Substitutions in a nanobody against an ANTAR domain protein

The nanobody covers a helical surface on an ANTAR domain-containing protein from Pseudonocardiaceae. Leucines, alanines and aromatic rings lie there among acidic and basic side chains, so the surface offers both nonpolar packing and charge pairing.

Target sequence: MSEFEAELRNKVAEAERTLHEARQAGHDYEIHLHTARIRDLLDLATRHGIDTTGWIAAALLENSGTGC

Starting nanobody sequence: QLQLQESGPGLVKPSETLSLTCTVSGGSVSSFLYDWGWIRQPPGKGLEWIGHIYIDGRAFYNPSLENRVTISVDTSKNQFSLKLSSVTAADTAVYYCARFDFGLSPSPLGAIDYRGQGTLVTVSS

All structures and binding outcomes here are computational estimates, and none has been measured. Residues are numbered sequentially along each chain, without an antibody numbering scheme. Each step makes substitutions in the binder and is compared with the running best, initially the starting design.

1. What does L33D+F102T do, given that binder L33 in CDR1 makes a backbone hydrogen bond to target K11, while F102 in CDR3 makes one to target T18 and rests against target L33, H34 and R37? The pair is expected to hurt greatly. No reliable bound arrangement emerges. Trading large hydrophobic side chains for small polar ones probably costs packing, though either substitution could be responsible.

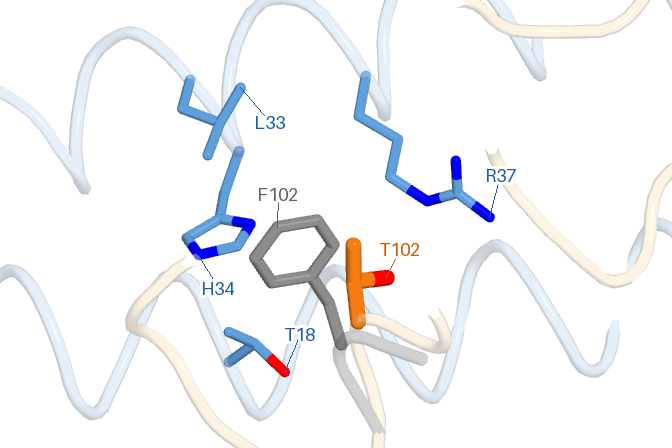
F102T is shown near target T18, L33, H34 and R37, with the old side chain gray, the new one orange and target residues blue. In every panel, a dashed line is a polar contact in that particular model; the text follows the consensus of the predictions, so the two can differ.

2. Binder D35 in CDR1 forms a salt bridge with target R37, and the backbone of P106 in CDR3 hydrogen-bonds to target H34. How does D35R+P106G fare? It is expected to hurt, and the binder's placement becomes uncertain. Arginine may repel target R37, and glycine may loosen the loop, but this step cannot separate the effects.

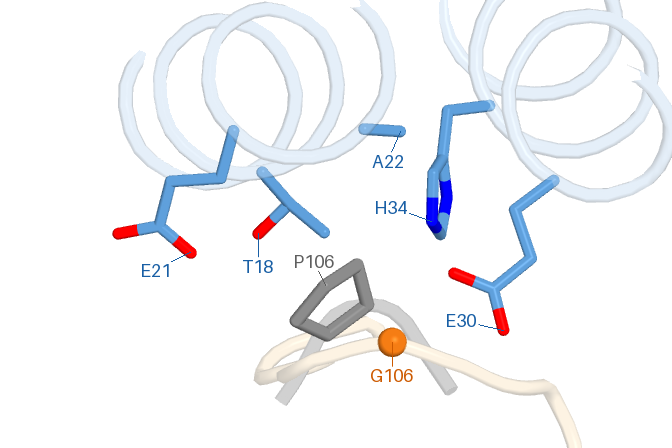
P106G is shown with target T18, E21, A22, E30 and H34.

3. Binder D35 pairs with target R37, while D101 in CDR3 pairs with target K11 and also lies near the like-charged target E14. What follows from D35Y+D101N? Neutralizing both is expected to hurt badly. The complex cannot be modelled with confidence. Losing the salt bridges plausibly outweighs any relief of repulsion.

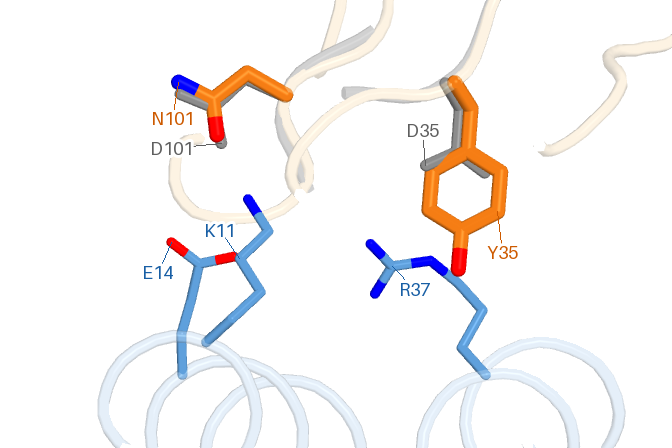
D35Y+D101N is laid onto the earlier design's pose, beside target K11, E14 and R37.

4. The ring of binder F60 in CDR2 lies against target L33 and A36. What is the effect of F60I? Little change is expected, and the running best stays. Isoleucine still touches target L33 but no longer A36. Binder I55 gains packing against target D40 and L41, as does binder P108 against target L33. The backbone bond from binder Y61 to target Y29 is lost, along with the bridge from binder D101 to target K11. The gains and losses may cancel.

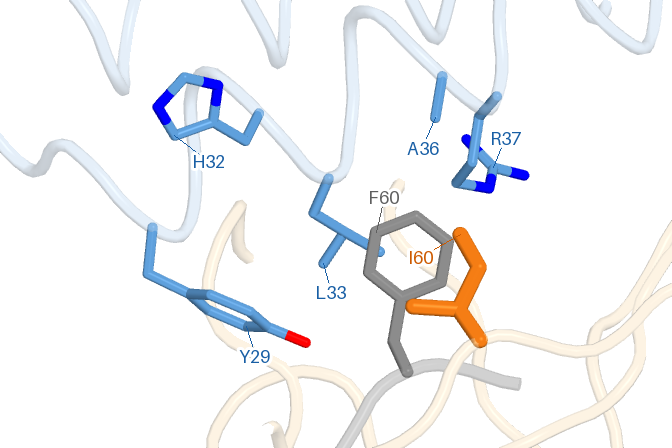
F60I is shown with target Y29, H32, L33, A36 and R37.

5. What about F60H+P106G, which alters the ring lying on target L33 and A36 and the proline whose backbone bonds to target H34? This pair is expected to make little difference and is not kept. Histidine contacts target L33, and glycine preserves the bond to target H34. Binder L33 gains packing against target K11, while binder Y61 and F102 lose their backbone bonds. Tolerance of glycine here points toward D35R as the trouble in step 2.

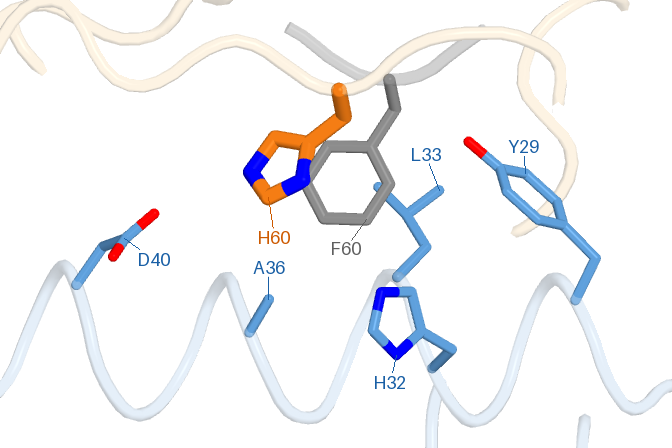
F60H is shown with target Y29, H32, L33, A36 and D40.

6. Binder Y54 in CDR2 touches and hydrogen-bonds to target D40, and F102 engages target T18, L33, H34 and R37. Where does Y54E+F102S lead? It is expected to hurt severely, leaving no dependable model of the interface. Glutamate would bring negative charge toward target D40, and serine would leave much of the ring's space empty. Either could account for the result.

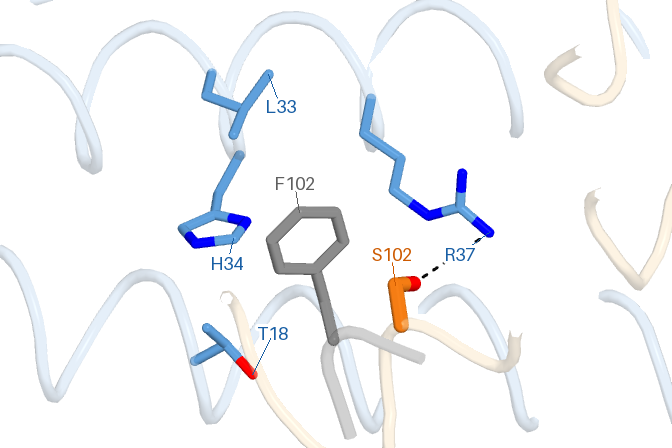
F102S is shown with target T18, L33, H34 and R37.

7. With binder F60 against target L33 and A36, and its CDR2 neighbor Y61 making a backbone bond to target Y29, what does F60M+Y61L do? Binding is expected to stay about level, so the starting design remains the running best. Methionine touches target L33, leucine keeps the backbone bond, and binder I55 gains contact with target D40 and L41. A main-chain bond presumably has little need of the tyrosine ring.

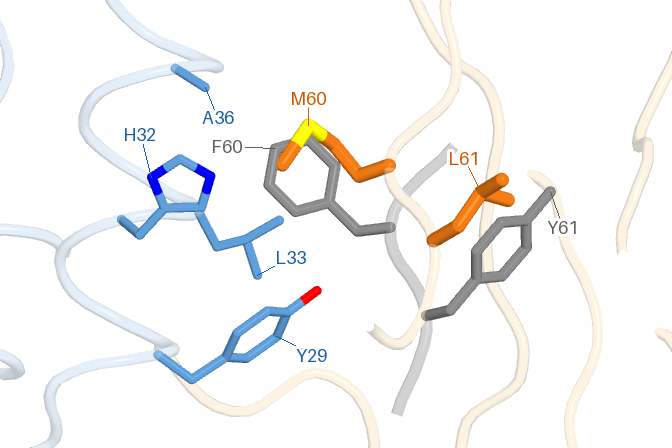
F60M+Y61L is shown with target Y29, H32, L33 and A36.

8. Binder F60 covers target L33 and A36, while F102 meets target T18, L33, H34 and R37. What happens when F60Q+F102L replaces both rings? The pair is expected to help, and it becomes the running best. Q60 rests against target L33 and hydrogen-bonds to its backbone. L102 retains contact with target H34 and R37. Binder L33 gains packing against target K11, and binder G103 loses its backbone bond to target E14. Leucine may preserve hydrophobic bulk that threonine and serine lack, but the gain cannot be assigned to either substitution alone.

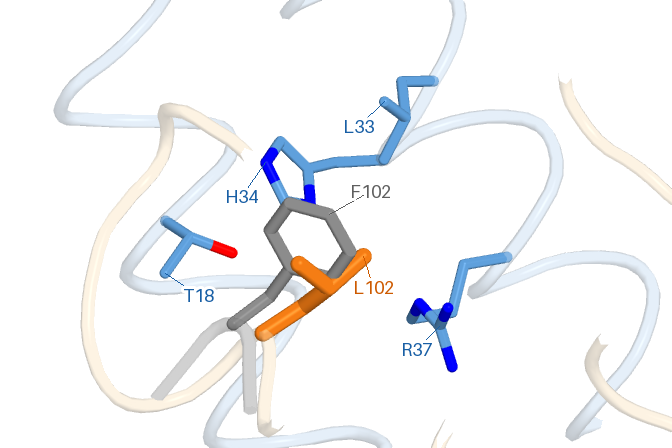
F102L is shown with target T18, L33, H34 and R37.

9. Binder Q60 now touches and bonds to target L33, and L102 lies against target H34 and R37. How does Q60I+L102Y compare? It is expected to hurt. Isoleucine keeps the packing but cannot make glutamine's hydrogen bond. Tyrosine restores the contacts that F102 makes, and binder G103 regains its bond to target E14, while binder P106 loses contact with target E21. The missing glutamine bond or the return of a ring at 102 may be the cost.

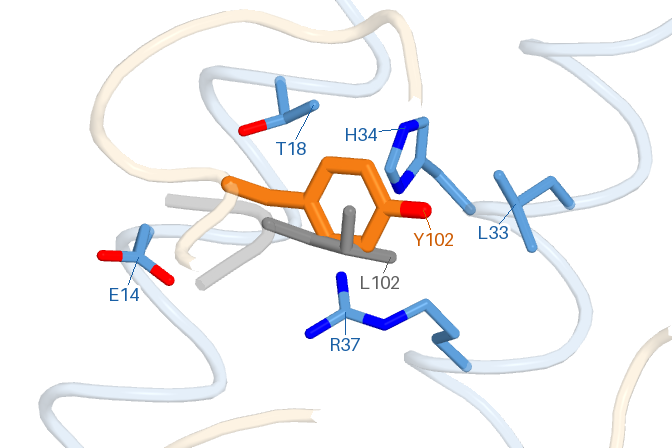
L102Y is shown with target E14, T18, L33, H34 and R37.

10. What comes of D35R+Y54F, where binder D35 bridges to target R37 and Y54 touches and hydrogen-bonds to target D40? Together the substitutions are expected to hurt a great deal. The binder has no trustworthy placement. Phenylalanine lacks the bonding hydroxyl, but arginine facing target R37 is again a plausible cause.

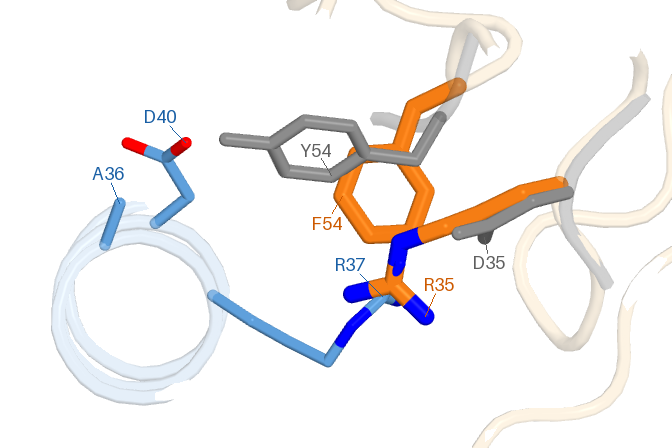
D35R+Y54F is laid onto the earlier design's pose, beside target A36, R37 and D40.

11. In the running best, binder I55 in CDR2 sits against target D40 and L41. What does shortening it by one carbon with I55V do? This is expected to help greatly, and it is carried forward. Valine makes no consistent target contact. Binder Y54 loses its bond to target D40, binder D56 loses its bridge to target R47 and approaches the like-charged target D40, and binder L102 leaves target H34. These contacts do not explain the gain; relief of crowding is only a guess.

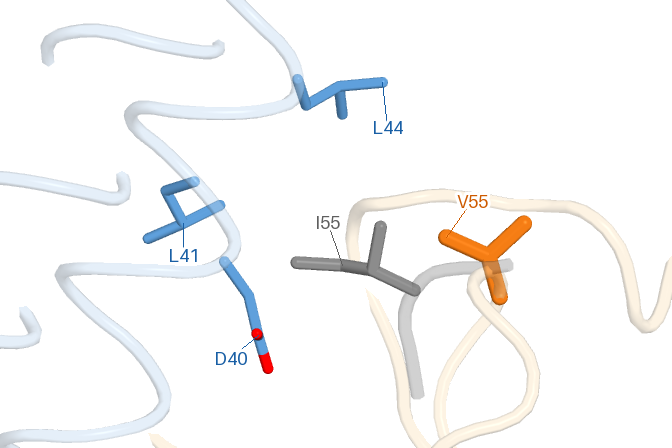
I55V is shown with target D40, L41 and L44.

12. Binder Q60 now only rests against target L33, while P106 touches target T18, E21 and A22 and bonds through its backbone to target H34. What is the result of Q60F+P106S? Expected to help, the pair joins the running best. F60 spreads across target Y29, L33 and A36. S106 keeps the proline's contacts except with target E21 and adds a hydrogen bond to target E30. Binder R58 also settles against target A36 and D40. Broader packing and the new hydroxyl may both contribute.

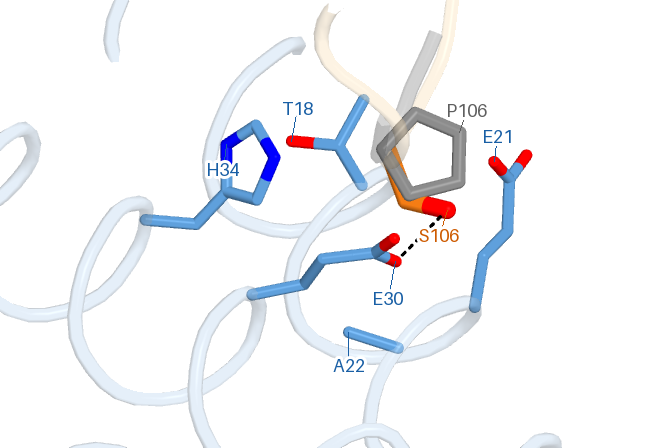
P106S is shown with target T18, E21, A22, E30 and H34.

13. Binder R58 in CDR2 lies along target A36 and D40 and forms a salt bridge with the latter, whereas P108 in CDR3 just grazes target E30. How does R58T+P108G turn out? It is expected to hurt sharply, and no convincing complex results. Threonine lacks arginine's reach and charge, which is a likely cost, although glycine could also unsettle CDR3.

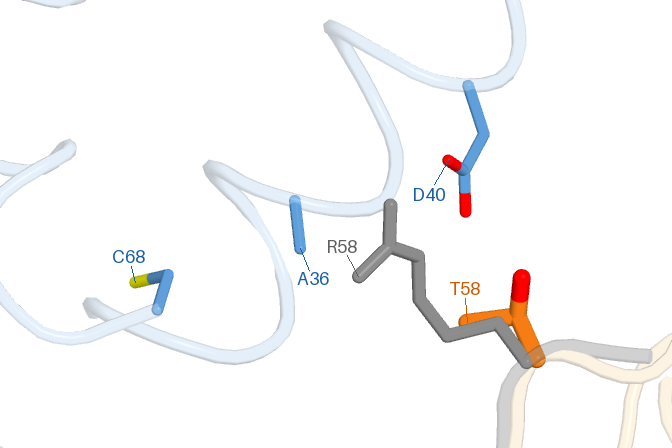
R58T is laid onto the earlier design's pose, beside target A36 and D40.

14. What does D35N+S106G do, given binder D35's bridge to target R37 and S106's contacts with target T18, A22, E30 and H34? These substitutions are expected to hurt heavily. The modelled interface is too uncertain to read. Asparagine keeps roughly the shape of aspartate without its charge, so the salt bridge may be what matters, but glycine also removes the hydroxyl available to target E30.

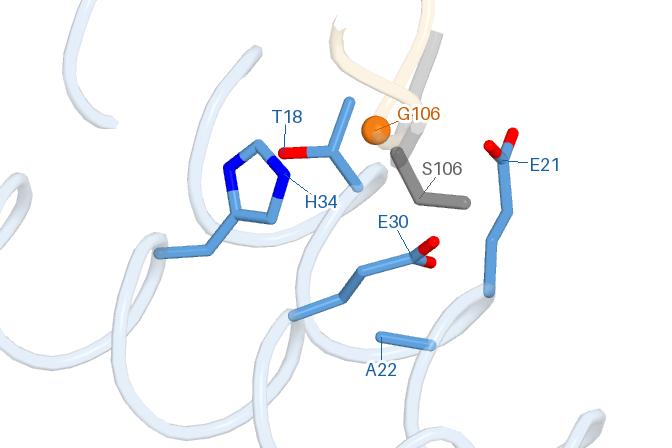
S106G is laid onto the earlier design's pose, beside target T18, A22, E30 and H34.

15. In CDR3, binder G103 makes a backbone bond to target R17, and P108 brushes target E30. What happens with G103Y+P108N? The combination is expected to hurt greatly, with no secure docking arrangement. A large ring may not fit where glycine sits, and losing proline may change the shape of the loop.

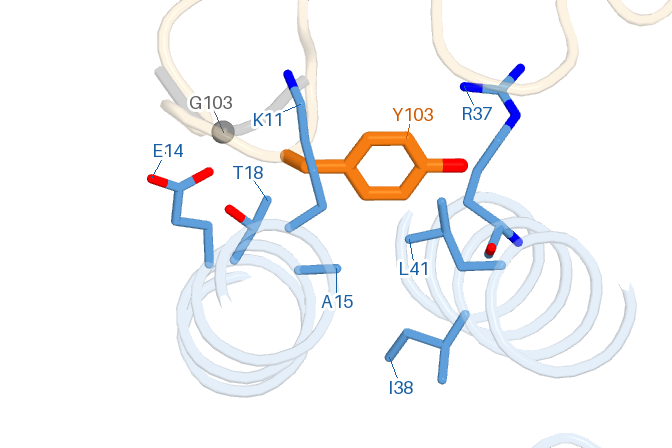
G103Y is shown with target K11, E14, A15, T18 and R37.

16. Binder H52 in CDR2 touches target L33, and F60 covers target Y29, L33 and A36. How does H52Y+F60V fare? It is expected to hurt badly. Y52 hydrogen-bonds to target R37 in place of the old packing, and V60 reaches only target L33. Among other shifts, binder Y54 regains its bond to target D40, while binder R58 leaves target A36 and binder S106 leaves target A22. The added hydrogen bonds seem not to make up for thinner packing around target L33 and A36.

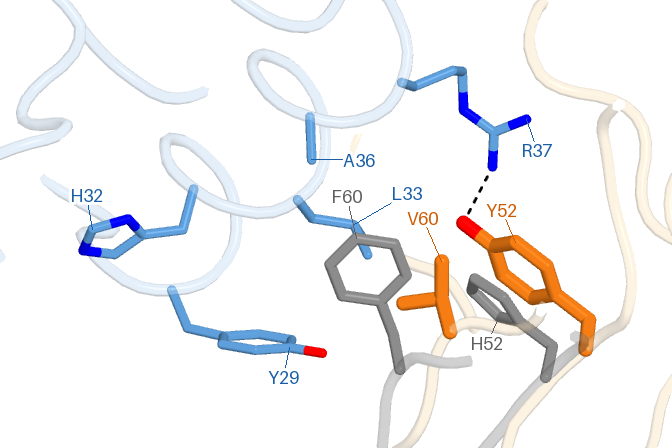
H52Y+F60V is shown with target Y29, H32, L33, A36 and R37.

17. Binder F32 in CDR1 nestles among target F4, E7, L8 and L44. What does F32E do? This single substitution is expected to hurt severely. Glutamate keeps only target L44 from that group and forms a salt bridge with target R47. Binder L102 gains contact with target L33, and binder R58 loses packing against target D40. The largely nonpolar patch probably needs a hydrophobic partner more than the interface needs another charge pair.

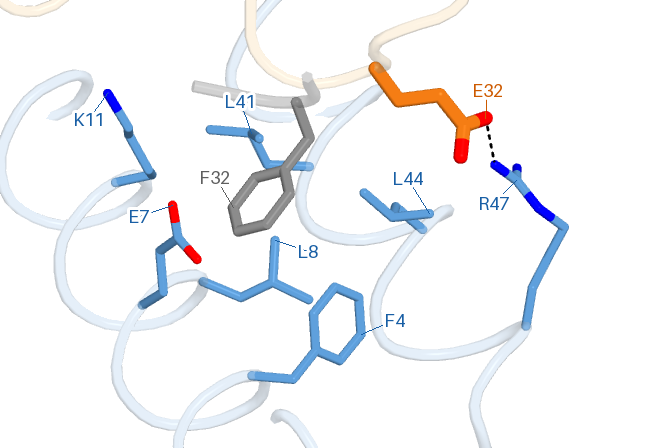
F32E is shown with target F4, E7, L8, L44 and R47.

18. Binder D56 in CDR2 sits near the like-charged target D40, and S107 in CDR3 lightly touches target E30. What follows from D56G+S107T? The pair is expected to hurt. Both new residues make only marginal contact, and binder R58 loses its packing against target A36 and D40 along with its salt bridge. D56 may help position R58 despite the repulsion, though an effect of T107 cannot be excluded.

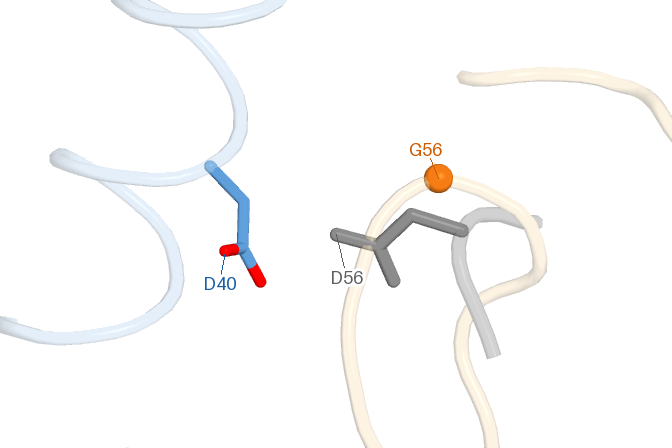
D56G is shown with target D40.

19. What does G103H do alone, at the binder glycine whose backbone bonds to target R17? Histidine is expected to hurt greatly, and the binder cannot be placed reliably. Together with step 15, this suggests that the position has no room for a ring or needs a backbone shape that glycine adopts most easily.

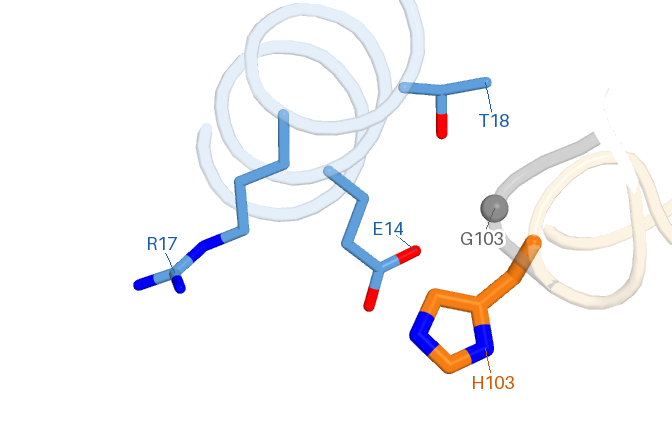
G103H is shown with target E14, R17 and T18.

The best design overall comes from step 12 and is predicted to bind far better than the start. It carries I55V+F102L+P106S, with position 60 back at its original phenylalanine.

Final sequence: QLQLQESGPGLVKPSETLSLTCTVSGGSVSSFLYDWGWIRQPPGKGLEWIGHIYVDGRAFYNPSLENRVTISVDTSKNQFSLKLSSVTAADTAVYYCARFDLGLSSSPLGAIDYRGQGTLVTVSS

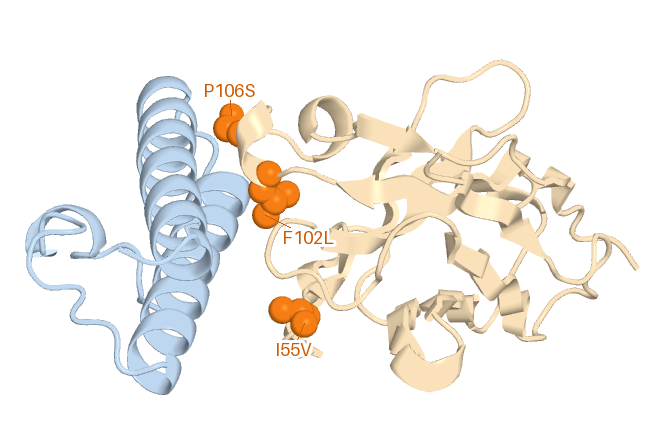
The whole final complex is shown with the target pale blue, the binder pale orange and the side chains that differ from the start as orange spheres.

The predictions favor a binder that covers this target's nonpolar patches and complements its charges. Binder F32 supplies a hydrophobic ring for target F4, L8 and L44. Binder H52 and F60 cover target L33, with framework W49 and P63 against target Y29. Position 60 accepts several side chains, though phenylalanine makes the broadest contact. The favored charges are acidic at binder 35 and 101, facing target R37 and K11, and basic at binder 58, facing target D40 alongside binder Y54. The evidence for these charges comes from paired substitutions.

Elsewhere in the binder, the predictions favor valine over isoleucine at 55 and glycine at 103. With less certainty, they favor leucine at 102, aspartate at 56 and a serine at 106 that can bond to target E30. They argue against an acid at binder 32, a neutral or positive residue at 35, small polar residues at 102 and rings at 103, and against giving up hydrophobic packing to gain a hydrogen bond or salt bridge.